Substitutions in a minibinder against a peroxidase

The target was a peroxidase, possibly a single domain of the full protein. Its site combined a largely nonpolar helical surface, a strand bearing aromatic side chains, and neighboring loops that offered polar and charged groups.

Target sequence: MLILPAGPGAAGTGLPESIGGHPARMTTSADLDQLTEFFSRYGAALTTGDIAVIAGCHALPGMVVADSYSFTFSSPAAVALSFLGAAPTYRDQQIVAAHAQLLDVQRVSTALSLVEVEWEYLDSAGGAVPGERYRYLIRTGADGPLITTVIASR

Starting binder, 93 residues: SNFTIEELIKGFIDLTEQKIPRFKFNPNLLPEDREDLHNFVKTKFKYLVKYILKKEPDNQKVKKLAKEHFEKGFPTPVEEFKAIVSVLKKLLE

Folding the sequences together gives this model.
Amino acid sequence: MLILPAGPGAAGTGLPESIGGHPARMTTSADLDQLTEFFSRYGAALTTGDIAVIAGCHALPGMVVADSYSFTFSSPAAVALSFLGAAPTYRDQQIVAAHAQLLDVQRVSTALSLVEVEWEYLDSAGGAVPGERYRYLIRTGADGPLITTVIASR
Amino acid sequence: SNFTIEELIKGFIDLTEQKIPRFKFNPNLLPEDREDLHNFVKTKFKYLVKYILKKEPDNQKVKKLAKEHFEKGFPTPVEEFKAIVSVLKKLLE
């Protein structure tokens, strides 16, 4: 599964913040709070299987990019389809929560941020299951953050 | 859920048809990426069939076409993806 499988946690830590000279490229604490809330909502939707909420978190067109392939989402239904079975898969691994840890936030333009997230999974016995790292290109508009690109790193 | 079965089928056809060219014409597709794409298509088709039958338990067309598909062997992932797209298009007819 391109976005969902449990895997080993990431080994390293990223730099805390981007260093920039232009004020519009600086990440603020309000930006971090907004991104943290967004990924909390996204993680909750993933673990409950709320495919409508998941689809609403993605910009259209959206993209998944991996080392040697990419594909696009051109409709909310394509996003929802891509996450169909996510909650059963988490449940089969006894995962009940997905907590996003924002390892790095790099503002690349007024509206765009590159966000590295380590997903920490909790099982039903309260233990931590090794999570996964993803990078997201986030566009933040008047209605808040949306995922434009999922970068599936190995 | 807010999605019709027709919308999900159309979304799946779109995603699956993107992957057929990558299997056939991309010599640089890494083995693990090829496996991920293959597993993605197979797994999502299985869950889509389950989703449809949960909403429409008496849908004999889906039951028949899915049963026939899952009982087949396919010589290549490309032939499997073509078969999946064929089933999905029949479900839209």
């Amino acid at each position: 599964m391109l976005i969902l499988p449990a895997g080993p946690g990431a080994a390293g830590t990223g730099l805390p913040e981007s260093i920039g000279g232009h004020p519009a490229r600086m990440t603020t604490s309000a930006d971090l709070d907004q991104l943290t809330e967004f990924f909390s909502r996204y993680g909750a939707a993933l673990t409950t299987g709320d495919i409508a909420v998941i689809a609403g978190c993605h910009a259209l067109p959206g993209m998944v990019v991996a080392d040697s392939y990419s594909f696009t989402f051109s409709s909310p239904a394509a996003v929802a389809l891509s996450f169909l079975g996510a909650a059963p898969t988490y449940r089969d691994q006894q995962i009940v929560a997905a907590h996003a840890q924002l390892l790095d936030v790099q503002r690349v333009s007024t509206a765009l941020s590159l966000v590295e997230v380590e997903w920490e999974y909790l099982d039903s016995a309260g233990g931590a299951v090794p999570g996964e790292r993803y990078r997201y290109l986030i566009r933040t508009g008047a209605d808040g953050p949306l995922i434009t690109t999922v970068i599936a790193s190995r | 859920s807010n999605f019709t079965i027709e919308e999900l089928i159309k979304g799946f056809i779109d995603l699956t048809e993107q992957k057929i060219p990558r299997f056939k014409f991309n010599p640089n597709l890494l083995p693990e990426d090829r496996e991920d794409l293959h597993n993605f298509v197979k797994t999502k088709f299985k869950y889509l069939v389950k989703y449809i039958l949960k909403k429409e338990p008496d849908n004999q067309k889906v039951k028949k076409l899915a049963k026939e598909h899952f009982e087949k062997g396919f010589p290549t992932p490309v032939e499997e993806f073509k078969a999946i797209v064929s089933v999905l298009k029949k479900l839209l007819e």

All structures and outcomes here were predicted by computation, and none was measured in an experiment.

In the starting model, the binder's Phe3 lay against the target's helices, and its first helix ran past target Leu81 to Phe71. The following loop met target Ser68, and the second helix led from target Arg154 back toward Leu84. Each round began from the working design, the best one up to that point.

Round 1 was F3L, L15F and N26M, and the predicted effect was unfavorable for binding. The smaller Leu3 still touched target Ala52, Pro76 and Ala77, but no longer reached Ile51, Ala55 or Ala80. Phe15 lost the leucine's contacts with target Phe71, Phe73 and Ala78, and Met26 gave up a hydrogen bond to the target's Ser68 backbone. The binder also shifted and lost hydrogen bonds to the target strand, so no single substitution could be blamed.

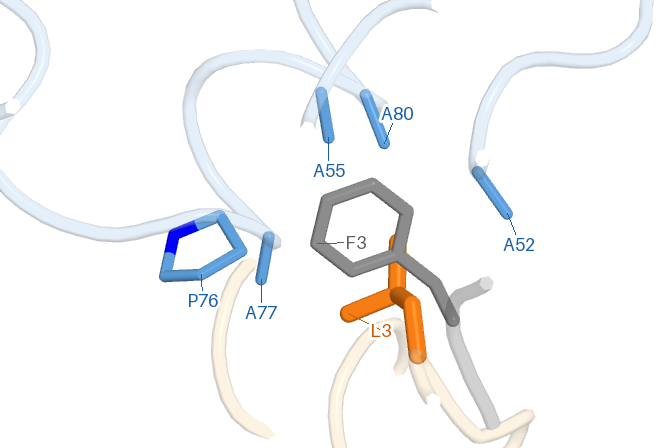
F3L near target Ala52, Ala55, Pro76, Ala77 and Ala80, with the old binder laid onto the new pose, the old side chain gray, the new one orange and target residues blue. Throughout, dashed lines are the polar contacts of just the one model drawn; the text goes by what most predictions agree on, which may be fewer bonds.

A quick pass on F40Y in round 2 suggested that it hurt binding in the model. Phe40, on the binder's second helix, had rested against target Leu2 and Ser82. Tyrosine traded Leu2 for Phe71 and added a hydrogen bond to Ser82. That bond may not have repaid the cost of taking a hydroxyl out of water.

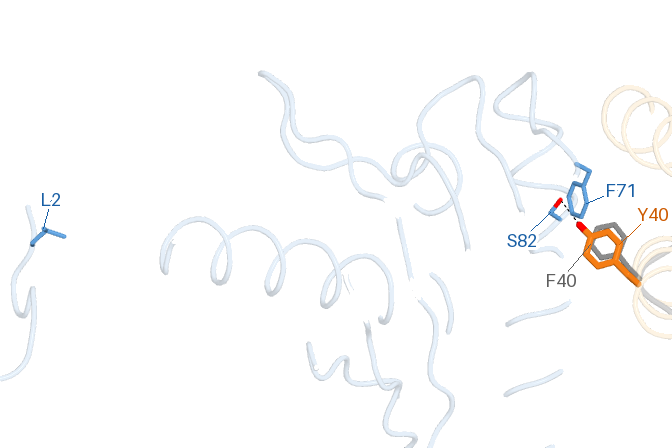
F40Y with target Leu2, Phe71 and Ser82.

Carrying F25Y in round 3, the binder was expected to attach about as firmly as before. Neither ring at this first-helix position made lasting contact with the target, and binder Arg22 lost its packing against target Phe71 at no evident cost. The starting sequence remained the working design.

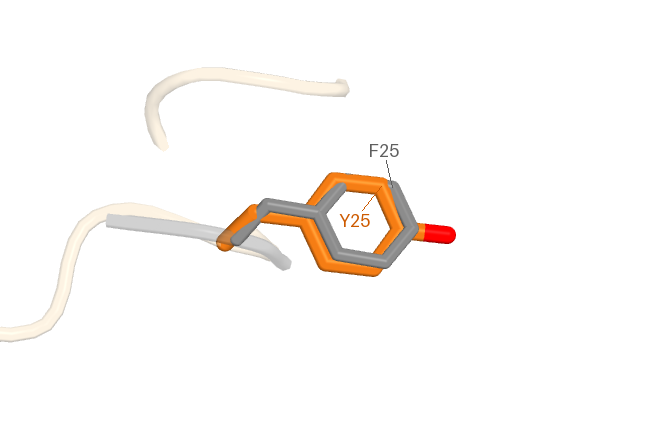
F25Y, with no target residue near enough to draw.

In round 4, the model said that K19F, T43N and K44Q greatly strengthened the interface. Phe19, on the first helix, met target Phe71 as the lysine had, perhaps offering it a better nonpolar partner. On the second helix, position 43 stayed out of contact. Gln44 remained against target Ser82, but replaced the lysine's hydrogen bonds to the Ser82 and Leu84 backbone with a bond to the Leu81 backbone. Removing charged side chains from a mostly nonpolar surface may have helped, although the individual contributions were not separated. All three substitutions entered the working design.

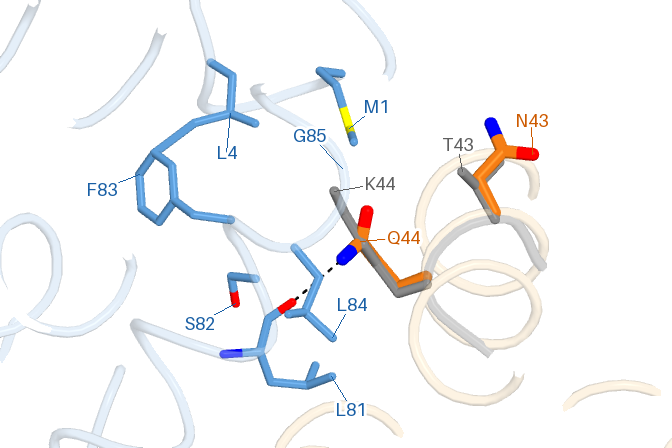
K44Q and T43N near target Leu81, Ser82, Phe83, Leu84 and Gly85.

The predicted effect of L48S on affinity, in round 5, was detrimental. Leu48, on the binder's second helix, had nestled against target Leu81 and Leu84, which serine only grazed. A short polar side chain probably left these leucines poorly covered.

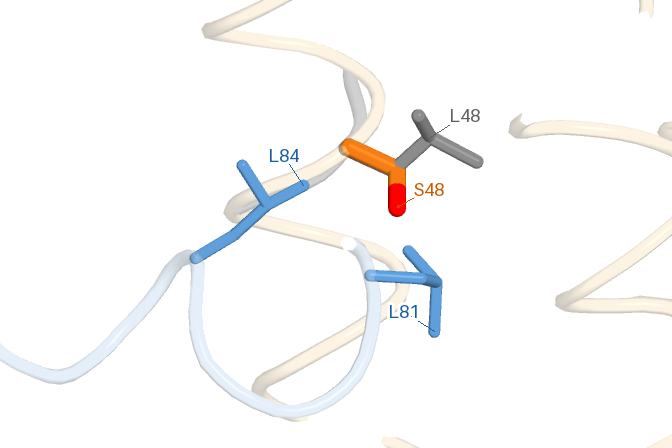
L48S with target Leu81 and Leu84.

Round 6 was Q18Y, D33F and L37K, and the computed effect was strongly unfavorable for binding. Tyr18 lost the glutamine's hydrogen bonds to target Thr72. Asp33, early in the second helix, had hydrogen-bonded to target Ser68 and formed a salt bridge with Arg154, whereas phenylalanine kept only the contact with Tyr69. Lys37 hardly reached that tyrosine, against which the leucine had packed. Losing well-matched polar interactions was a plausible cause, though binder Leu8 and Leu15 also lost some packing.

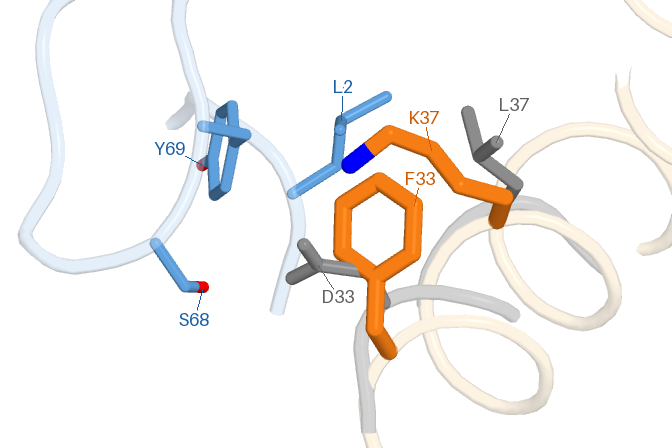
D33F and L37K with target Leu2, Ser68 and Tyr69, the old binder laid onto the new pose.

With F3W, L8N and F19V in round 7, the binder was predicted to attach far less firmly. It could not be placed reliably on the target, so the new contacts were unknown. Tryptophan may have been too bulky for the patch that held Phe3, asparagine too polar for target Ala80 and Leu81, or valine too short for target Phe71.

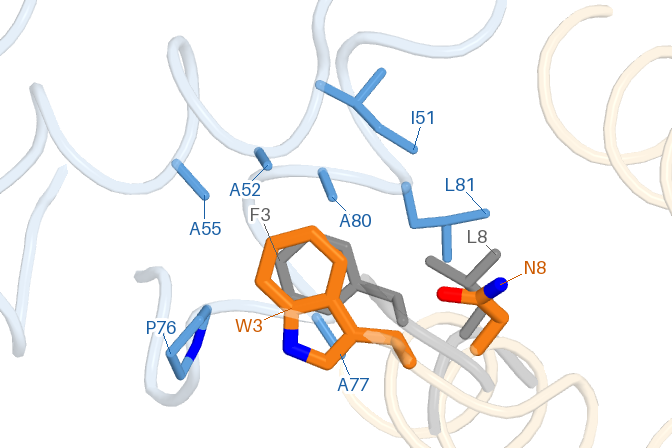
F3W and L8N with target Ile51, Ala52, Ala55, Pro76, Ala77, Ala80 and Leu81.

For round 8, the model indicated that R22I strengthened the interface. Arg22, on the binder's first helix, had hydrogen-bonded to the backbone of target Ser70, while isoleucine leaned on target Tyr69. Nonpolar contact with that residue was apparently worth more than a bond from a long, flexible, charged side chain. R22I joined the working design.

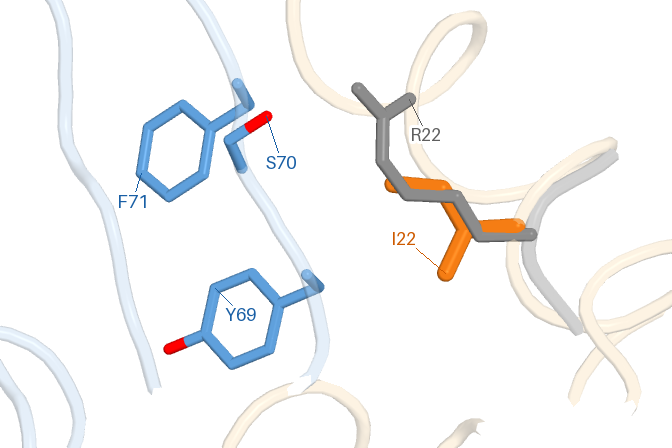
R22I with target Tyr69, Ser70 and Phe71.

From L8F, E32D and Y47M in round 9, essentially no effect on affinity was expected. Phe8 kept the leucine's contacts and extended to target Leu84, Asp32 added a salt bridge to target Arg154, and Met47 let go of target Pro88. Elsewhere, binder Leu48 lost target Leu81 and Leu84, and binder Phe3 lost Ala55. Gains and losses may have cancelled, with Phe8 partly standing in for Leu48. The set was not kept.

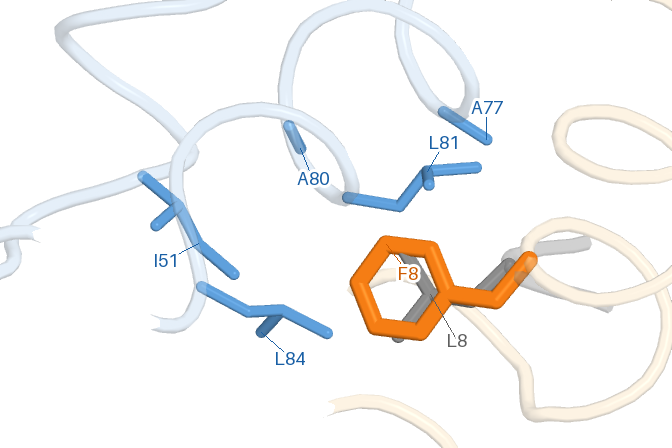
L8F with target Ile51, Ala77, Ala80, Leu81 and Leu84.

A pass on L8A, G11L and L48N in round 10 pointed to much poorer predicted binding. Leu11, on the first helix, gained contact with target Ala77 and Leu81. However, Ala8 retained only Leu81, Asn48 merely brushed Leu81 and Leu84, and binder Phe3 lost target Ala52, Ala55 and Pro76. The new leucine apparently could not make up for thinner packing around it, and may itself have disturbed the fit.

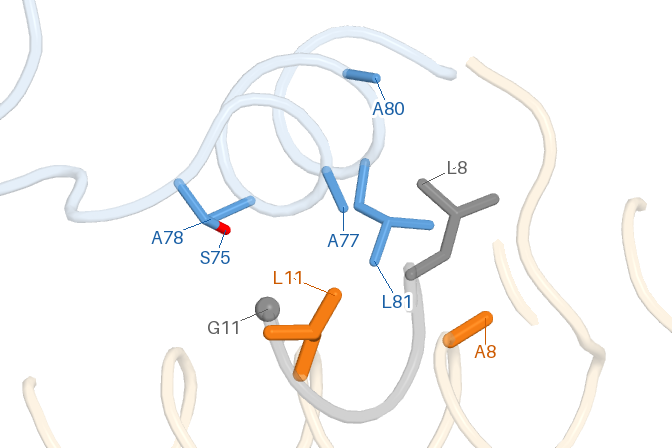
L8A and G11L with target Ser75, Ala77, Ala78, Ala80 and Leu81.

Round 11 was L15I, Q44N and Y47F, and the predicted effect was neutral for binding. Ile15 preserved the contacts with target Phe71, Phe73 and Ala78, as Phe47 did with Leu84, Gly85 and Pro88. The shorter Asn44 touched target Leu81 without the hydrogen bond, while binder Phe40 picked up target Phe71. That bond seemed dispensable in this combination, and the working design stayed as it was.

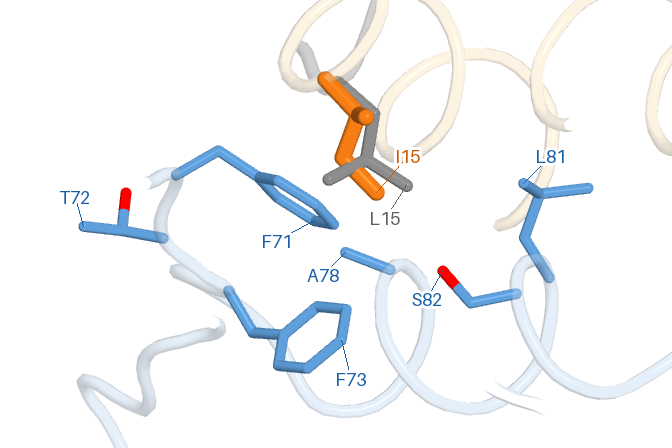
L15I near target Phe71, Thr72, Phe73 and Ala78.

Taken alone in round 12, Y47F seemed binding-neutral in the model. This second-helix ring stayed on target Gly85 and Pro88 but lost Leu84, which suggested that neither that contact nor the hydroxyl added much.

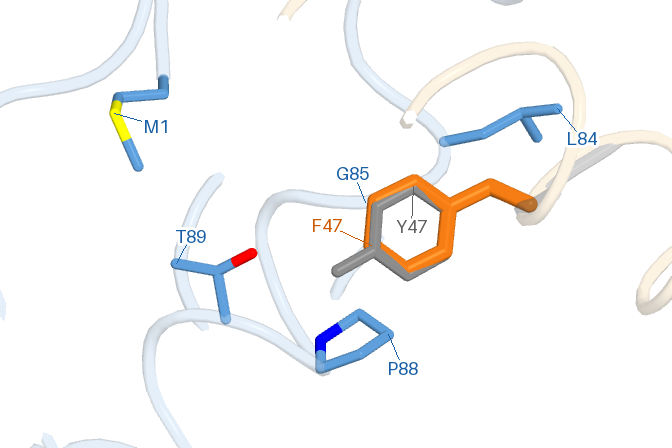
Y47F near target Leu84, Gly85 and Pro88.

Carrying E32Y in round 13, the binder was expected to hold on with about equal firmness. At the start of the second helix, Tyr32 stayed against target Arg154 and gained packing and a hydrogen bond with target Asp67. Its backbone bond to Arg154 disappeared, as did binder Asp33's salt bridge to that arginine, possibly making an even trade.

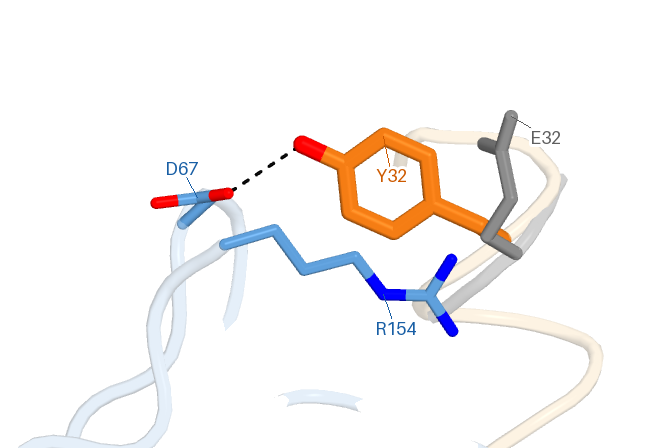
E32Y with target Asp67 and Arg154.

In round 14, the model said that Y47A left the interface about as strong. Alanine touched target Leu84 but fell short of Gly85 and Pro88. The ring's contacts at this end of the site therefore appeared to contribute little.

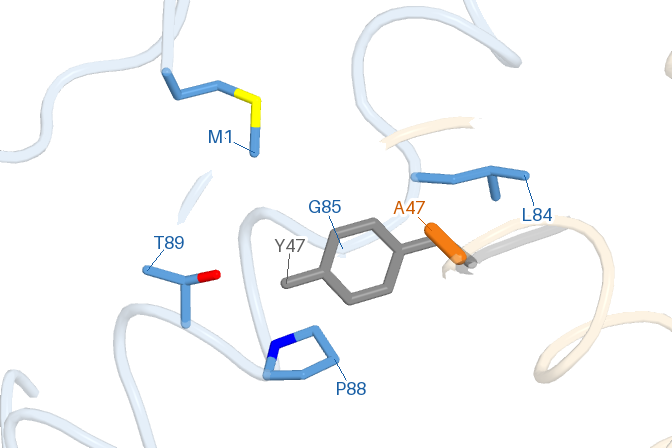
Y47A near target Leu84, Gly85 and Pro88.

The expected effect of E32Q on affinity, in round 15, was negligible. Gln32 still lay against target Arg154, though without the backbone hydrogen bond. As with tyrosine, this implied that the position did not need a negative charge.

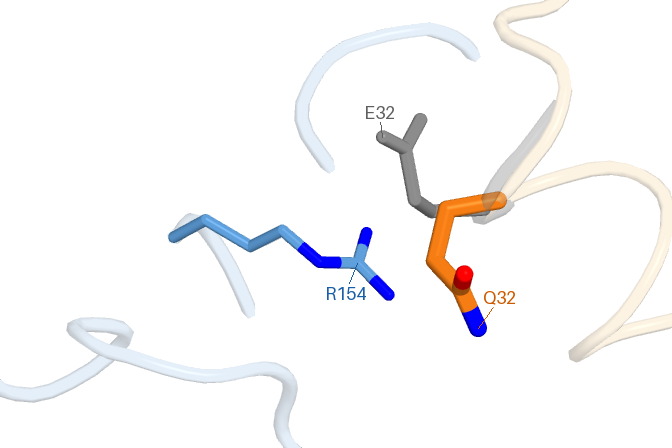
E32Q with target Arg154.

Round 16 was F19I, and the computed effect was neutral for binding. Ile19 made no persistent contact, but binder Gln18 and Leu37 now touched target Phe71 and may have compensated. An aromatic ring at position 19 thus seemed unnecessary, a caution against crediting the gain in round 4 to Phe19 alone.

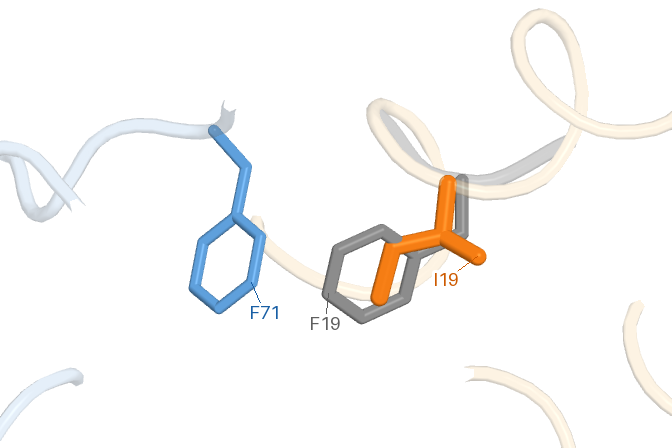
F19I with target Phe71.

The best design overall was the working design from round 8, carrying K19F, R22I, T43N and K44Q. Its predicted binding was far better than that of the start, and its interface was modelled with confidence.

Final sequence: SNFTIEELIKGFIDLTEQFIPIFKFNPNLLPEDREDLHNFVKNQFKYLVKYILKKEPDNQKVKKLAKEHFEKGFPTPVEEFKAIVSVLKKLLE

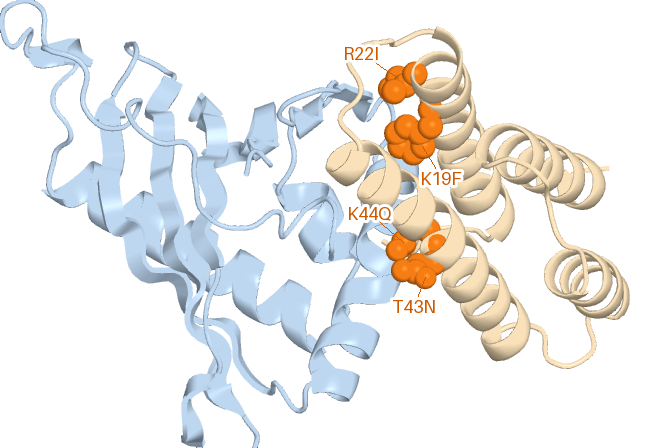
The whole final complex, with the target pale blue, the binder pale orange and side chains that differ from the start as orange spheres.

Overall, the predictions favored nonpolar cover for the target's helical surface, supplied by binder Phe3, Leu8, Phe12 and Leu48, and for its aromatic stretch from Tyr69 to Phe73, supplied by binder Leu15, Ile22 and Leu37. Single substitutions supported isoleucine over arginine at binder position 22, leucine over serine at 48, and phenylalanine over tyrosine at 40. Uncharged residues at 19 and 44 were favored as part of a group with Asn43.

The favored design kept polar side chains where the target offered partners: binder Gln18 at target Thr72, Asn26 and Asp33 at target Ser68, and Asp33 and Asp36 at target Arg154. Support for these came from contacts and combined substitutions, and Asp36 was never varied. Binder positions 19, 25, 32 and 47 tolerated the single changes tried, without gain. The predictions argued against small or polar replacements for the leucines facing target Leu81, and against combinations that exchanged the hydrogen-bonding residues at 18, 26 or 33 for bulkier, less polar ones.